Nanobody design against a host cell division inhibitor Icd-like protein

The target is a host cell division inhibitor Icd-like protein from Gammaproteobacteria, possibly a single domain of it. Its site spans several strands, adjoining loops and one side of a helix. The structures and effects described here all come from computational prediction, with no binding measured.

Target sequence: MREQPPTRHRPTLYLVYATPLADGRTVKDTVAARDEDEAYQKARELYPRDRFAVTVYLQSADDD

Starting nanobody: QVQLQESGGGLVQPGGSLRLSCAASGSISRIDLAGWYRQAPGKQREPVAISDYYGPTLYAEPVKGRFTISRDNAQNKVYLQMNSLKPEDTAVYYCWLFLVRRERESWGQGTQVTVSS

A model of the two together, with the target as the first chain:
Amino acid sequence: MREQPPTRHRPTLYLVYATPLADGRTVKDTVAARDEDEAYQKARELYPRDRFAVTVYLQSADDD
Amino acid sequence: QVQLQESGGGLVQPGGSLRLSCAASGSISRIDLAGWYRQAPGKQREPVAISDYYGPTLYAEPVKGRFTISRDNAQNKVYLQMNSLKPEDTAVYYCWLFLVRRERESWGQGTQVTVSS
């Protein structure tokens, strides 16, 4: 019986900050993405540009 | 710390224009979100215009087509061009920045805009 070695690569997480025009109260979220462009695209699916301003930021990886 | 200073407010007649400027100083690596909010007497502070890092801008419905937000990232400045001003635009206008690297927002002290004959 052969156990596959555990993957040492974690998904890359991006923080998402979205500020709704309605009240201006910024919310925090996360998305998994391969790069910043993909993270922004995923964020825009959650926070449409007609209602939210959005920025994304690569979350620092924690070492164990 | 990041400090914000607004300028460009004042008294103007209806139909006039003003350009608000916001100078950001301190340790700033990148301005992620930038905006202008306003608060009229007896009302809650509300967003007027917000600019995200990637280019899109949002405007509150009463100011669409009359106000334009812009930024100069090299000088850490944010602007609000206000055209065709109306008495209902009278408020204290606040510059607002969100800096993701510091996970915090910063606010200016406000500049008064009064639109009146």

Numbering is sequential along each chain, with no antibody scheme. Each round applies mutations to the running best nanobody, initially the starting design.

Round 1. Honestly, the L33A/D52L/P56F/E103Y mutant looks like a large step backward in predicted binding. It shortens Leu33, which rests on the target's Ala53–Thr55 strand, replaces Pro56 beside target Arg49, and removes salt bridges to target Arg44 and Lys28. The complex cannot be modelled reliably, and no single mutation can be blamed.

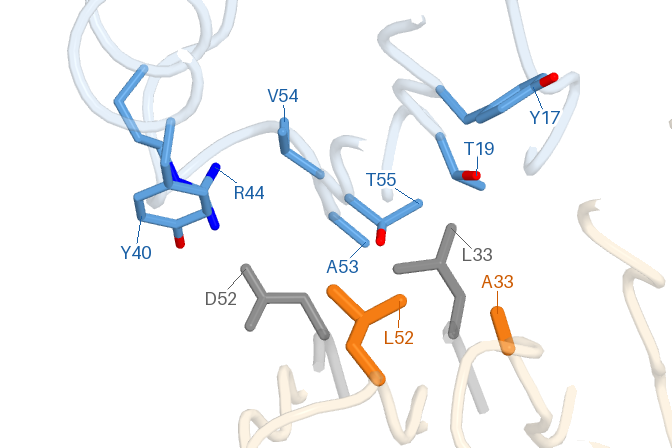
D52L and L33A near target Tyr40, Arg44 and Ala53–Thr55, with old side chains gray, new ones orange and target residues blue. Each close-up shows one of several predicted models, with close polar atoms joined by dashes; the text counts only contacts that most of the models share.

Round 2. The binder with I50V/V100L is expected to bind far less avidly than the running best. Ile50 in CDR2 originally touches target Leu21 and Ala53, while Val100 in CDR3 meets target Tyr17 and Tyr57. Both mutations are conservative, so exact shape may matter, but there is no dependable placement of the mutant to confirm this.

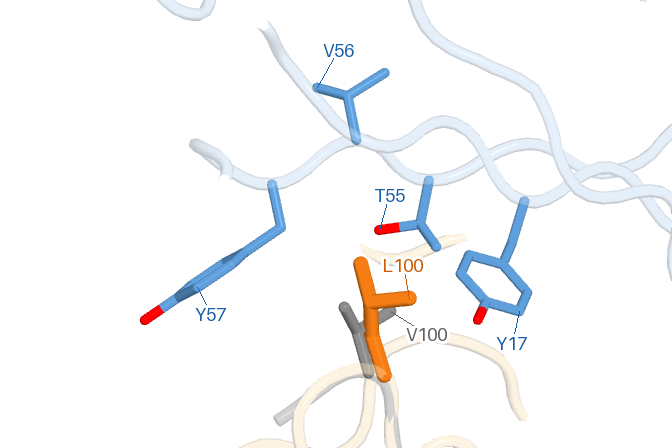
V100L near target Tyr17 and Tyr57.

Round 3. L33D/L58R: predicted binding deteriorates sharply versus the running best. Both leucines lie against target Ala53, and Leu58 also reaches target Leu21 and Phe52. No convincing complex emerges, plausibly because charged groups are costly to bury on this largely nonpolar surface.

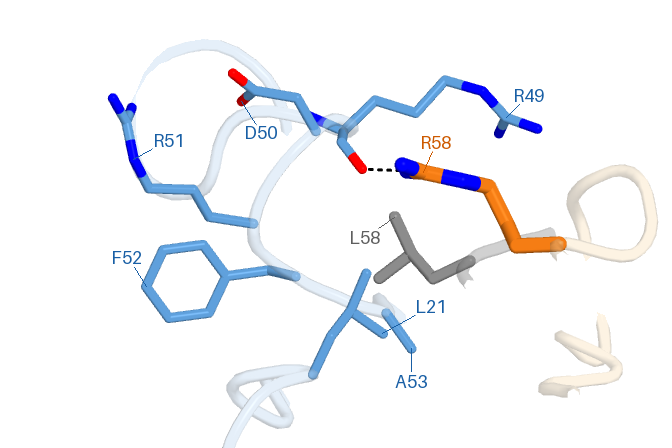
L58R near target Leu21 and Arg49–Ala53.

Round 4. For the R30D/Y59T/F98Y/R101W variant, predicted affinity falls relative to the running best. Binder position 30 loses its hydrogen bonds to target Thr55 and the Val56 backbone, and position 101 lets go of target Tyr57. Tyr98 keeps the packing against target Tyr17 and Thr26, and binder position 59 stays peripheral, making the lost arginines the likelier cause.

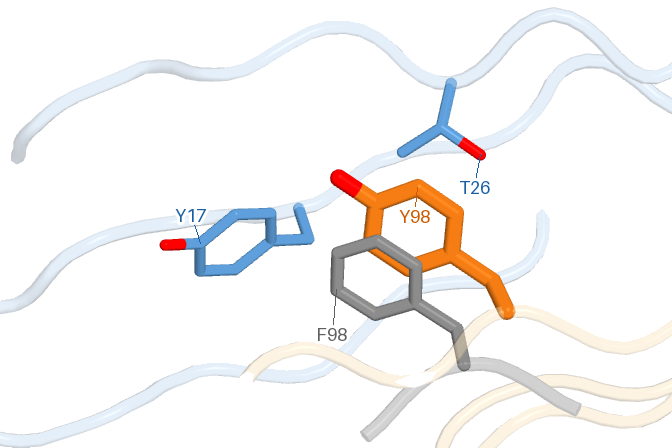
F98Y near target Tyr17 and Thr26.

Round 5. The computed verdict on D32F/D52S is reduced binding. Phe32 in CDR1 gives up a hydrogen bond to target Thr55 but adds packing against target Tyr57. Ser52 in CDR2 loses the aspartate's hydrogen bond and salt bridge to the target helix, at Tyr40 and Arg44. The extra aromatic contact may be too little to repay these polar losses.

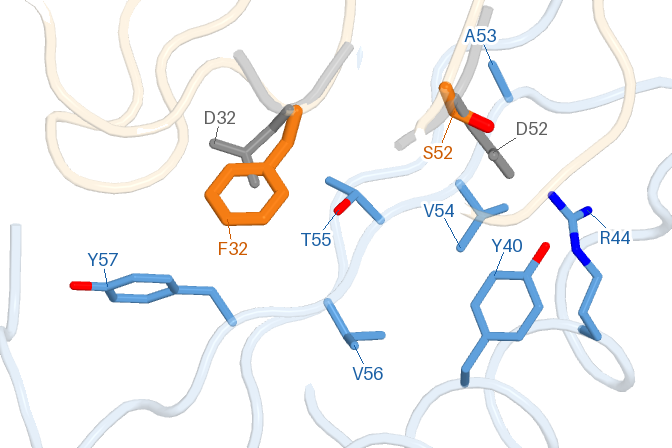
D52S and D32F near target Tyr40, Arg44, Thr55 and Tyr57.

Round 6. The R30Y/Y54R/L58I/R101Y mutant looks like a step backward in the prediction. Arg54 forms salt bridges with target Glu36 and Asp37, but neither new tyrosine holds a lasting contact, and Ile58 loses touch with target Ala53. As in round 4, replacing the binder's Arg30 and Arg101 is a plausible cost.

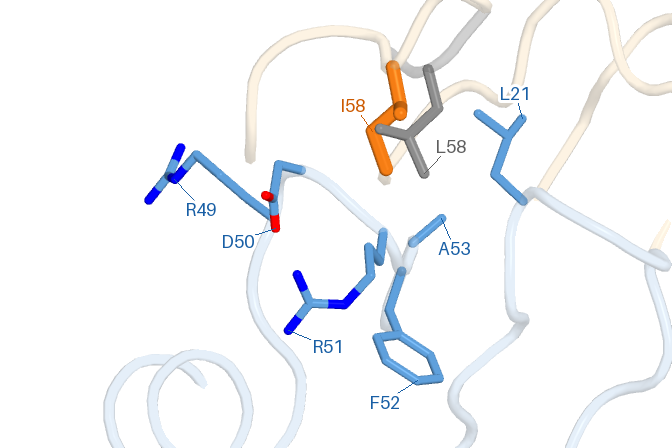
L58I near target Leu21, Arg49, Phe52 and Ala53.

Round 7. The binder with D32G/L58P is predicted to bind about as avidly as the running best, and is not kept. Gly32 only grazes target Thr55, while Pro58 still covers target Leu21, Phe52 and Ala53. The hydrogen bond from binder Asp32 seems dispensable, although new packing by binder Arg30 and Ile50 may be compensating.

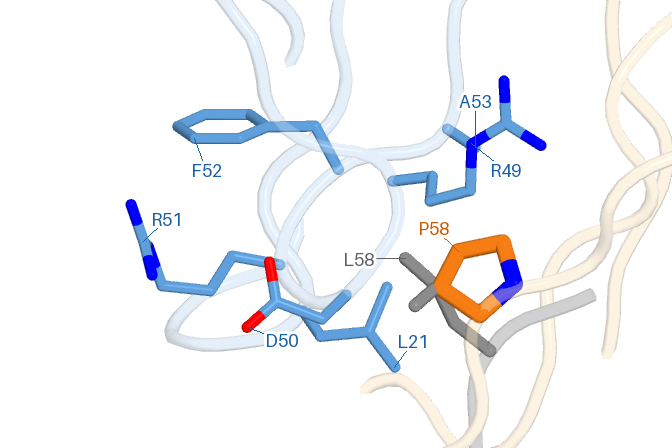
L58P near target Leu21, Phe52 and Ala53.

Round 8. L33R/D52A/P56S/L58K: modelled binding deteriorates greatly versus the running best. Two packing leucines become charged, the acid facing target Arg44 disappears, and the proline beside target Arg49 is replaced. The binder finds no reliable position, which echoes rounds 1 and 3 without isolating a cause.

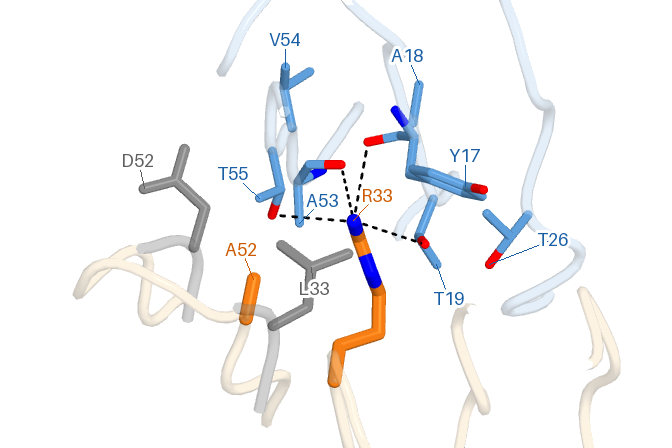
L33R and D52A near target Tyr17, Thr19 and Ala53–Thr55.

Round 9. For the L33F/R101A variant, predicted affinity falls. Phe33 extends to target Tyr17 and Thr19, but the binder's framework Tyr37 loses its hold on target Gly24. Ala101 cannot supply the arginine's hydrogen bond to target Tyr57 and hardly reaches that ring. Either the added bulk or the truncation could be responsible.

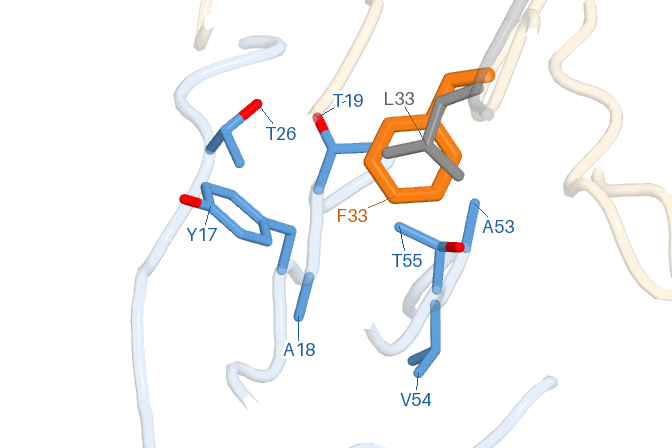
L33F near target Tyr17, Thr19 and Ala53–Thr55.

Round 10. The computed verdict on L33I/Y54R is essentially unchanged binding, so the starting design remains the running best. Ile33 preserves the strand contacts and adds target Thr19. Arg54 exchanges a hydrogen bond to target Glu36 for salt bridges with that residue and its neighbor Asp37. Both side chains suit their surroundings, but together they bring no evident advantage.

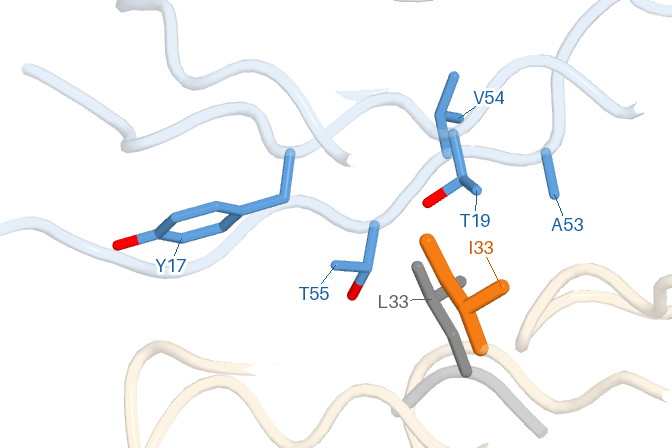
L33I near target Thr19 and Ala53–Thr55.

Round 11. Honestly, the D52E/G55D/T57A/L58V mutant looks like an improvement in predicted binding, and it becomes the running best. Glu52, one carbon longer than aspartate, keeps the bonds to target Tyr40 and Arg44 and adds a hydrogen bond to the target's Val54 backbone. Where glycine made no lasting contact, Asp55 hydrogen-bonds to target Tyr40 and pairs with target Arg49. Val58 sits against target Leu21, Arg49 and Ala53, while Ala57 has no stable partner. The richer polar network may explain the gain, but the four mutations share the credit.

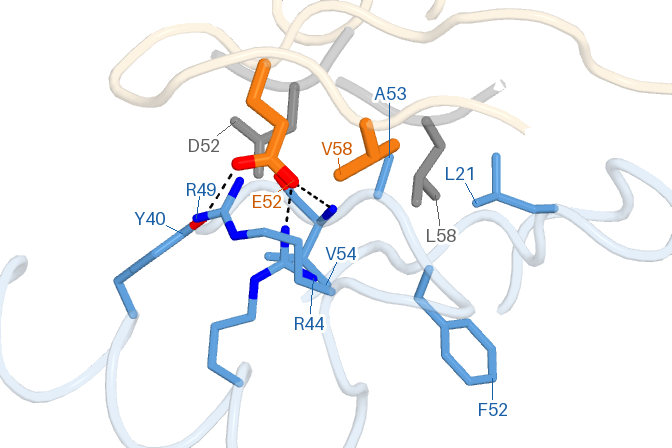
D52E and L58V near target Leu21, Tyr40, Arg44, Arg49 and Val54.

Round 12. The binder with E52L/W96Y is expected to bind far less avidly than the running best. Leucine can make none of the glutamate's polar bonds, and tyrosine offers a smaller ring to target Thr19. No trustworthy complex results. Loss of the acid fits the earlier results at binder position 52, though W96Y may contribute.

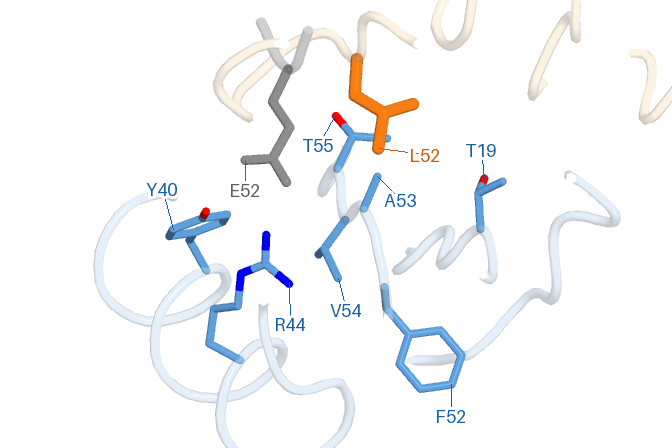
E52L near target Tyr40, Arg44 and Val54.

Round 13. I31L/P56G: predicted binding improves over the running best, and both mutations are carried forward. Leu31, like the isoleucine before it, makes no consistent target contact, and Gly56 loses a backbone hydrogen bond to target Arg49. These contacts do not explain the gain. The effect may be indirect, since binder Arg30 recovers its starting hydrogen bonds to target Thr55 and Val56 and now leans on target Tyr57.

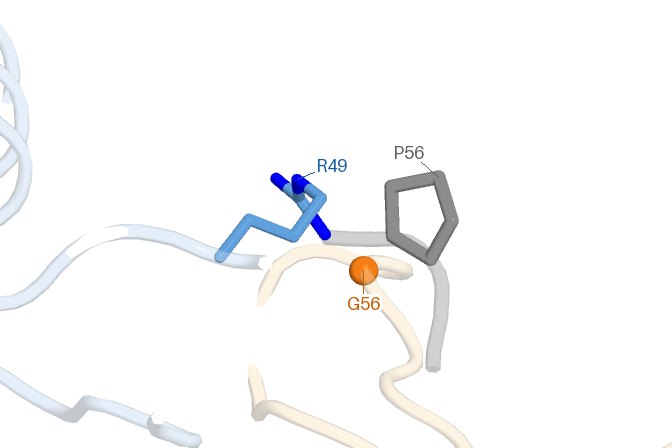
P56G near target Arg49.

Round 14. For the E52D/Y59R/F98Y/E103H variant, predicted affinity falls steeply. Asp52 still bonds to target Tyr40 and Arg44 but no longer reaches target Val54. His103 keeps a hydrogen bond to target Tyr17 while losing the packing there and the salt bridge to target Lys28. Contacts at binder positions 59 and 98 are unchanged, which points tentatively to the other two mutations.

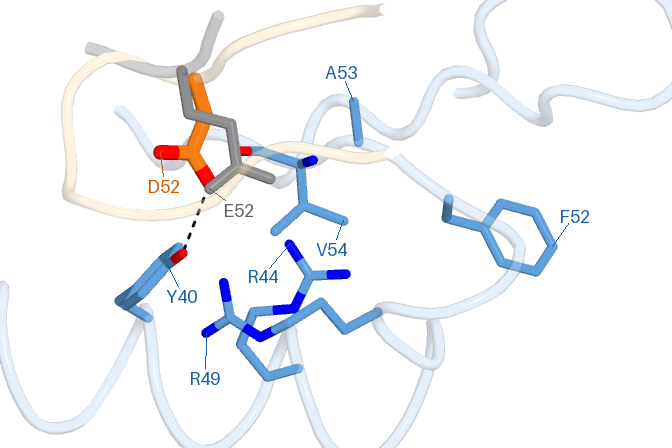
E52D near target Tyr40, Arg44 and Val54.

Round 15. The computed verdict on V58I/F98L is greatly reduced binding. Ile58 touches the same target residues as valine. Leu98 keeps target Tyr17 but loses target Thr26, and the binder's framework Tyr37 and Pro47 lose contacts with target Gly24 and Asp23, respectively. A ring at binder position 98 may help seat this target loop, although a cost from isoleucine cannot be excluded.

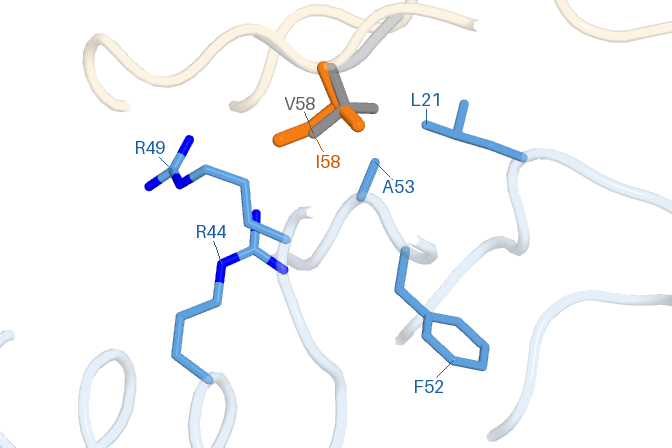
V58I near target Leu21, Arg49, Phe52 and Ala53.

Round 16. The R30N/E103W mutant looks like a large step backward in the prediction. Asn30 loses everything the arginine had, including a salt bridge to target Glu36. Trp103 lies against target Tyr17, Val27 and Lys28, but without the glutamate's hydrogen bond or salt bridge. New contacts from binder Leu31 and Val100 apparently fail to make up the difference.

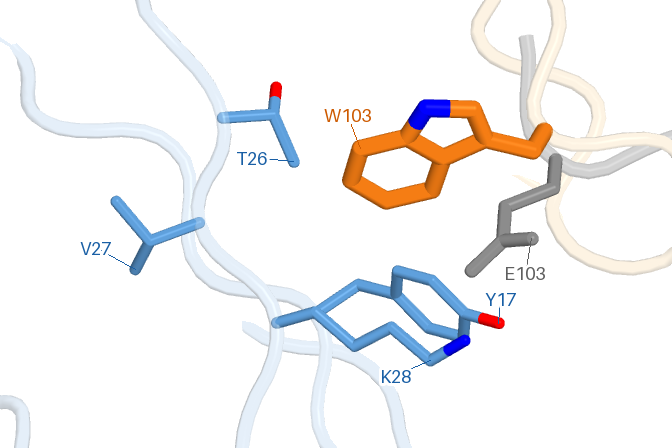
E103W near target Tyr17, Val27 and Lys28.

Round 17. The binder with A34M/R101K is predicted to bind more avidly than the running best, and replaces it. Met34 has no persistent target contact, and Lys101 rests on target Tyr57 without the arginine's hydrogen bond. Binder Leu31 gains packing against target Glu36 and a backbone hydrogen bond to target Thr55, while binder Arg30 gives up its strand contacts. Binder Tyr54 adds a hydrogen bond to target Asp37. A resettling of CDR1 may be involved, as the mutated residues' own contacts do not account for the result.

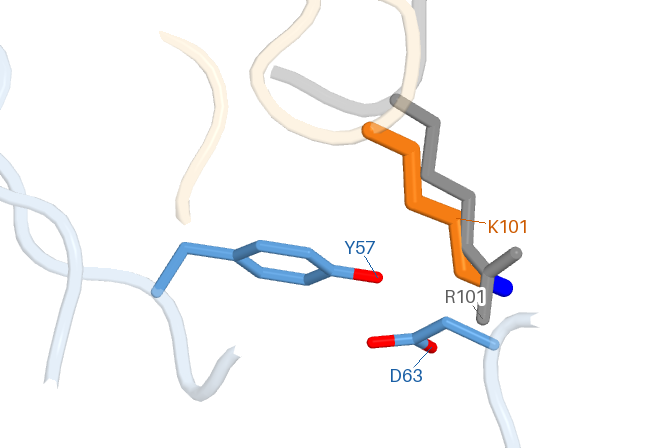
R101K near target Tyr57 and Asp63.

Round 18. Y54W/E103T: predicted binding holds roughly steady, and the running best is retained. Trp54 stays against target Glu36 and Tyr40 and hydrogen-bonds to target Asp37. Thr103 loses target Lys28 but keeps both the hydrogen bond and the packing with target Tyr17, suggesting that these matter more than the salt bridge.

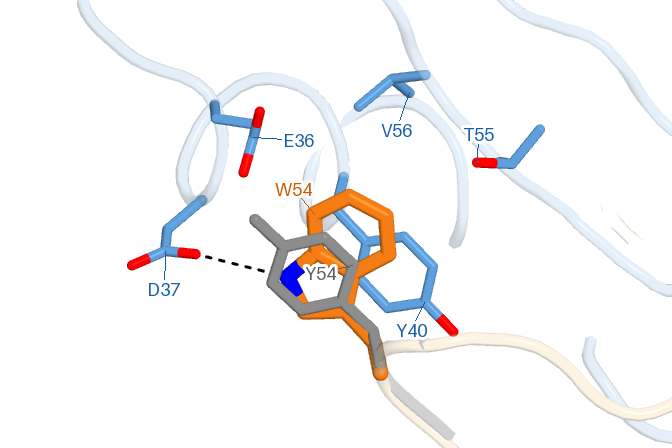
Y54W near target Glu36, Asp37, Tyr40 and Val56.

Round 19. For the D55Q/Y59S variant, predicted affinity stays about level, and neither mutation is kept. Gln55 only rests against target Tyr40, losing the aspartate's hydrogen bonds and its salt bridges to target Arg44 and Arg49. Ser59, like the tyrosine, merely brushes target Leu21. The charge at binder position 55 therefore seems less important than its contacts suggest.

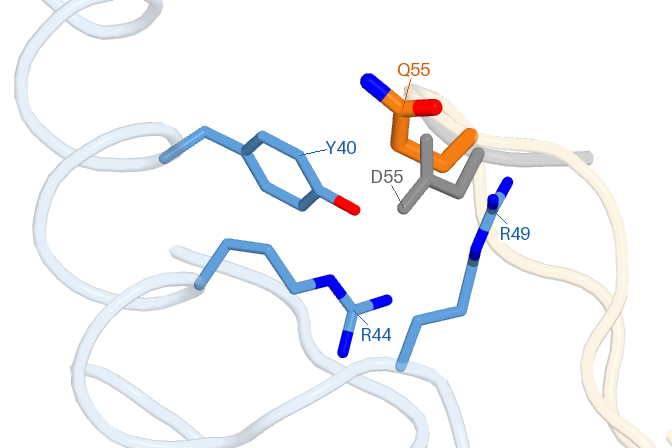
D55Q near target Tyr40, Arg44 and Arg49.

The overall best is the round 17 design, which carries I31L/A34M/D52E/G55D/P56G/T57A/L58V/R101K and is predicted to bind far better than the start, with a confidently modelled interface.

Final nanobody: QVQLQESGGGLVQPGGSLRLSCAASGSISRLDLMGWYRQAPGKQREPVAISEYYDGAVYAEPVKGRFTISRDNAQNKVYLQMNSLKPEDTAVYYCWLFLVKRERESWGQGTQVTVSS

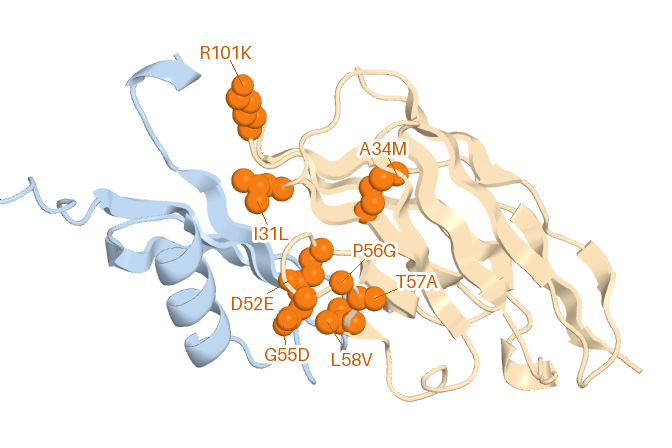
The whole final complex, with the target pale blue, the binder pale orange and side chains that differ from the start as orange spheres.

Because mutations always came in groups, the preferences at single positions are inferences. Against the target helix, the predictions favor an acid at binder position 52, preferably glutamate, which links target Tyr40, Arg44 and the Val54 backbone. Binder position 54 accepts tyrosine, tryptophan or arginine, each able to bond with the helix's acids, and position 55 accepts aspartate or glutamine.

Over the target strands and Leu21, the predictions favor moderately sized nonpolar binder residues: leucine or isoleucine at 33, isoleucine at 50, and valine at 58, where leucine and proline also serve. In CDR3 they favor keeping Trp96, Phe98 and Val100 over the target patch around Tyr17 and Thr19, lysine or arginine at 101 against target Tyr57, and glutamate or threonine at 103 to both bond with and pack against target Tyr17. Binder Arg30 appears worth keeping, as do the framework contacts of Tyr37 and Pro47 and the pairs I31L/P56G and A34M/R101K.

The predictions disfavor charges at binder positions 33 and 58, loss of the acid at 52, and aromatic replacements at 101 and 103. Even conservative swaps among the binder's packing residues 50, 58, 98 and 100 call for caution.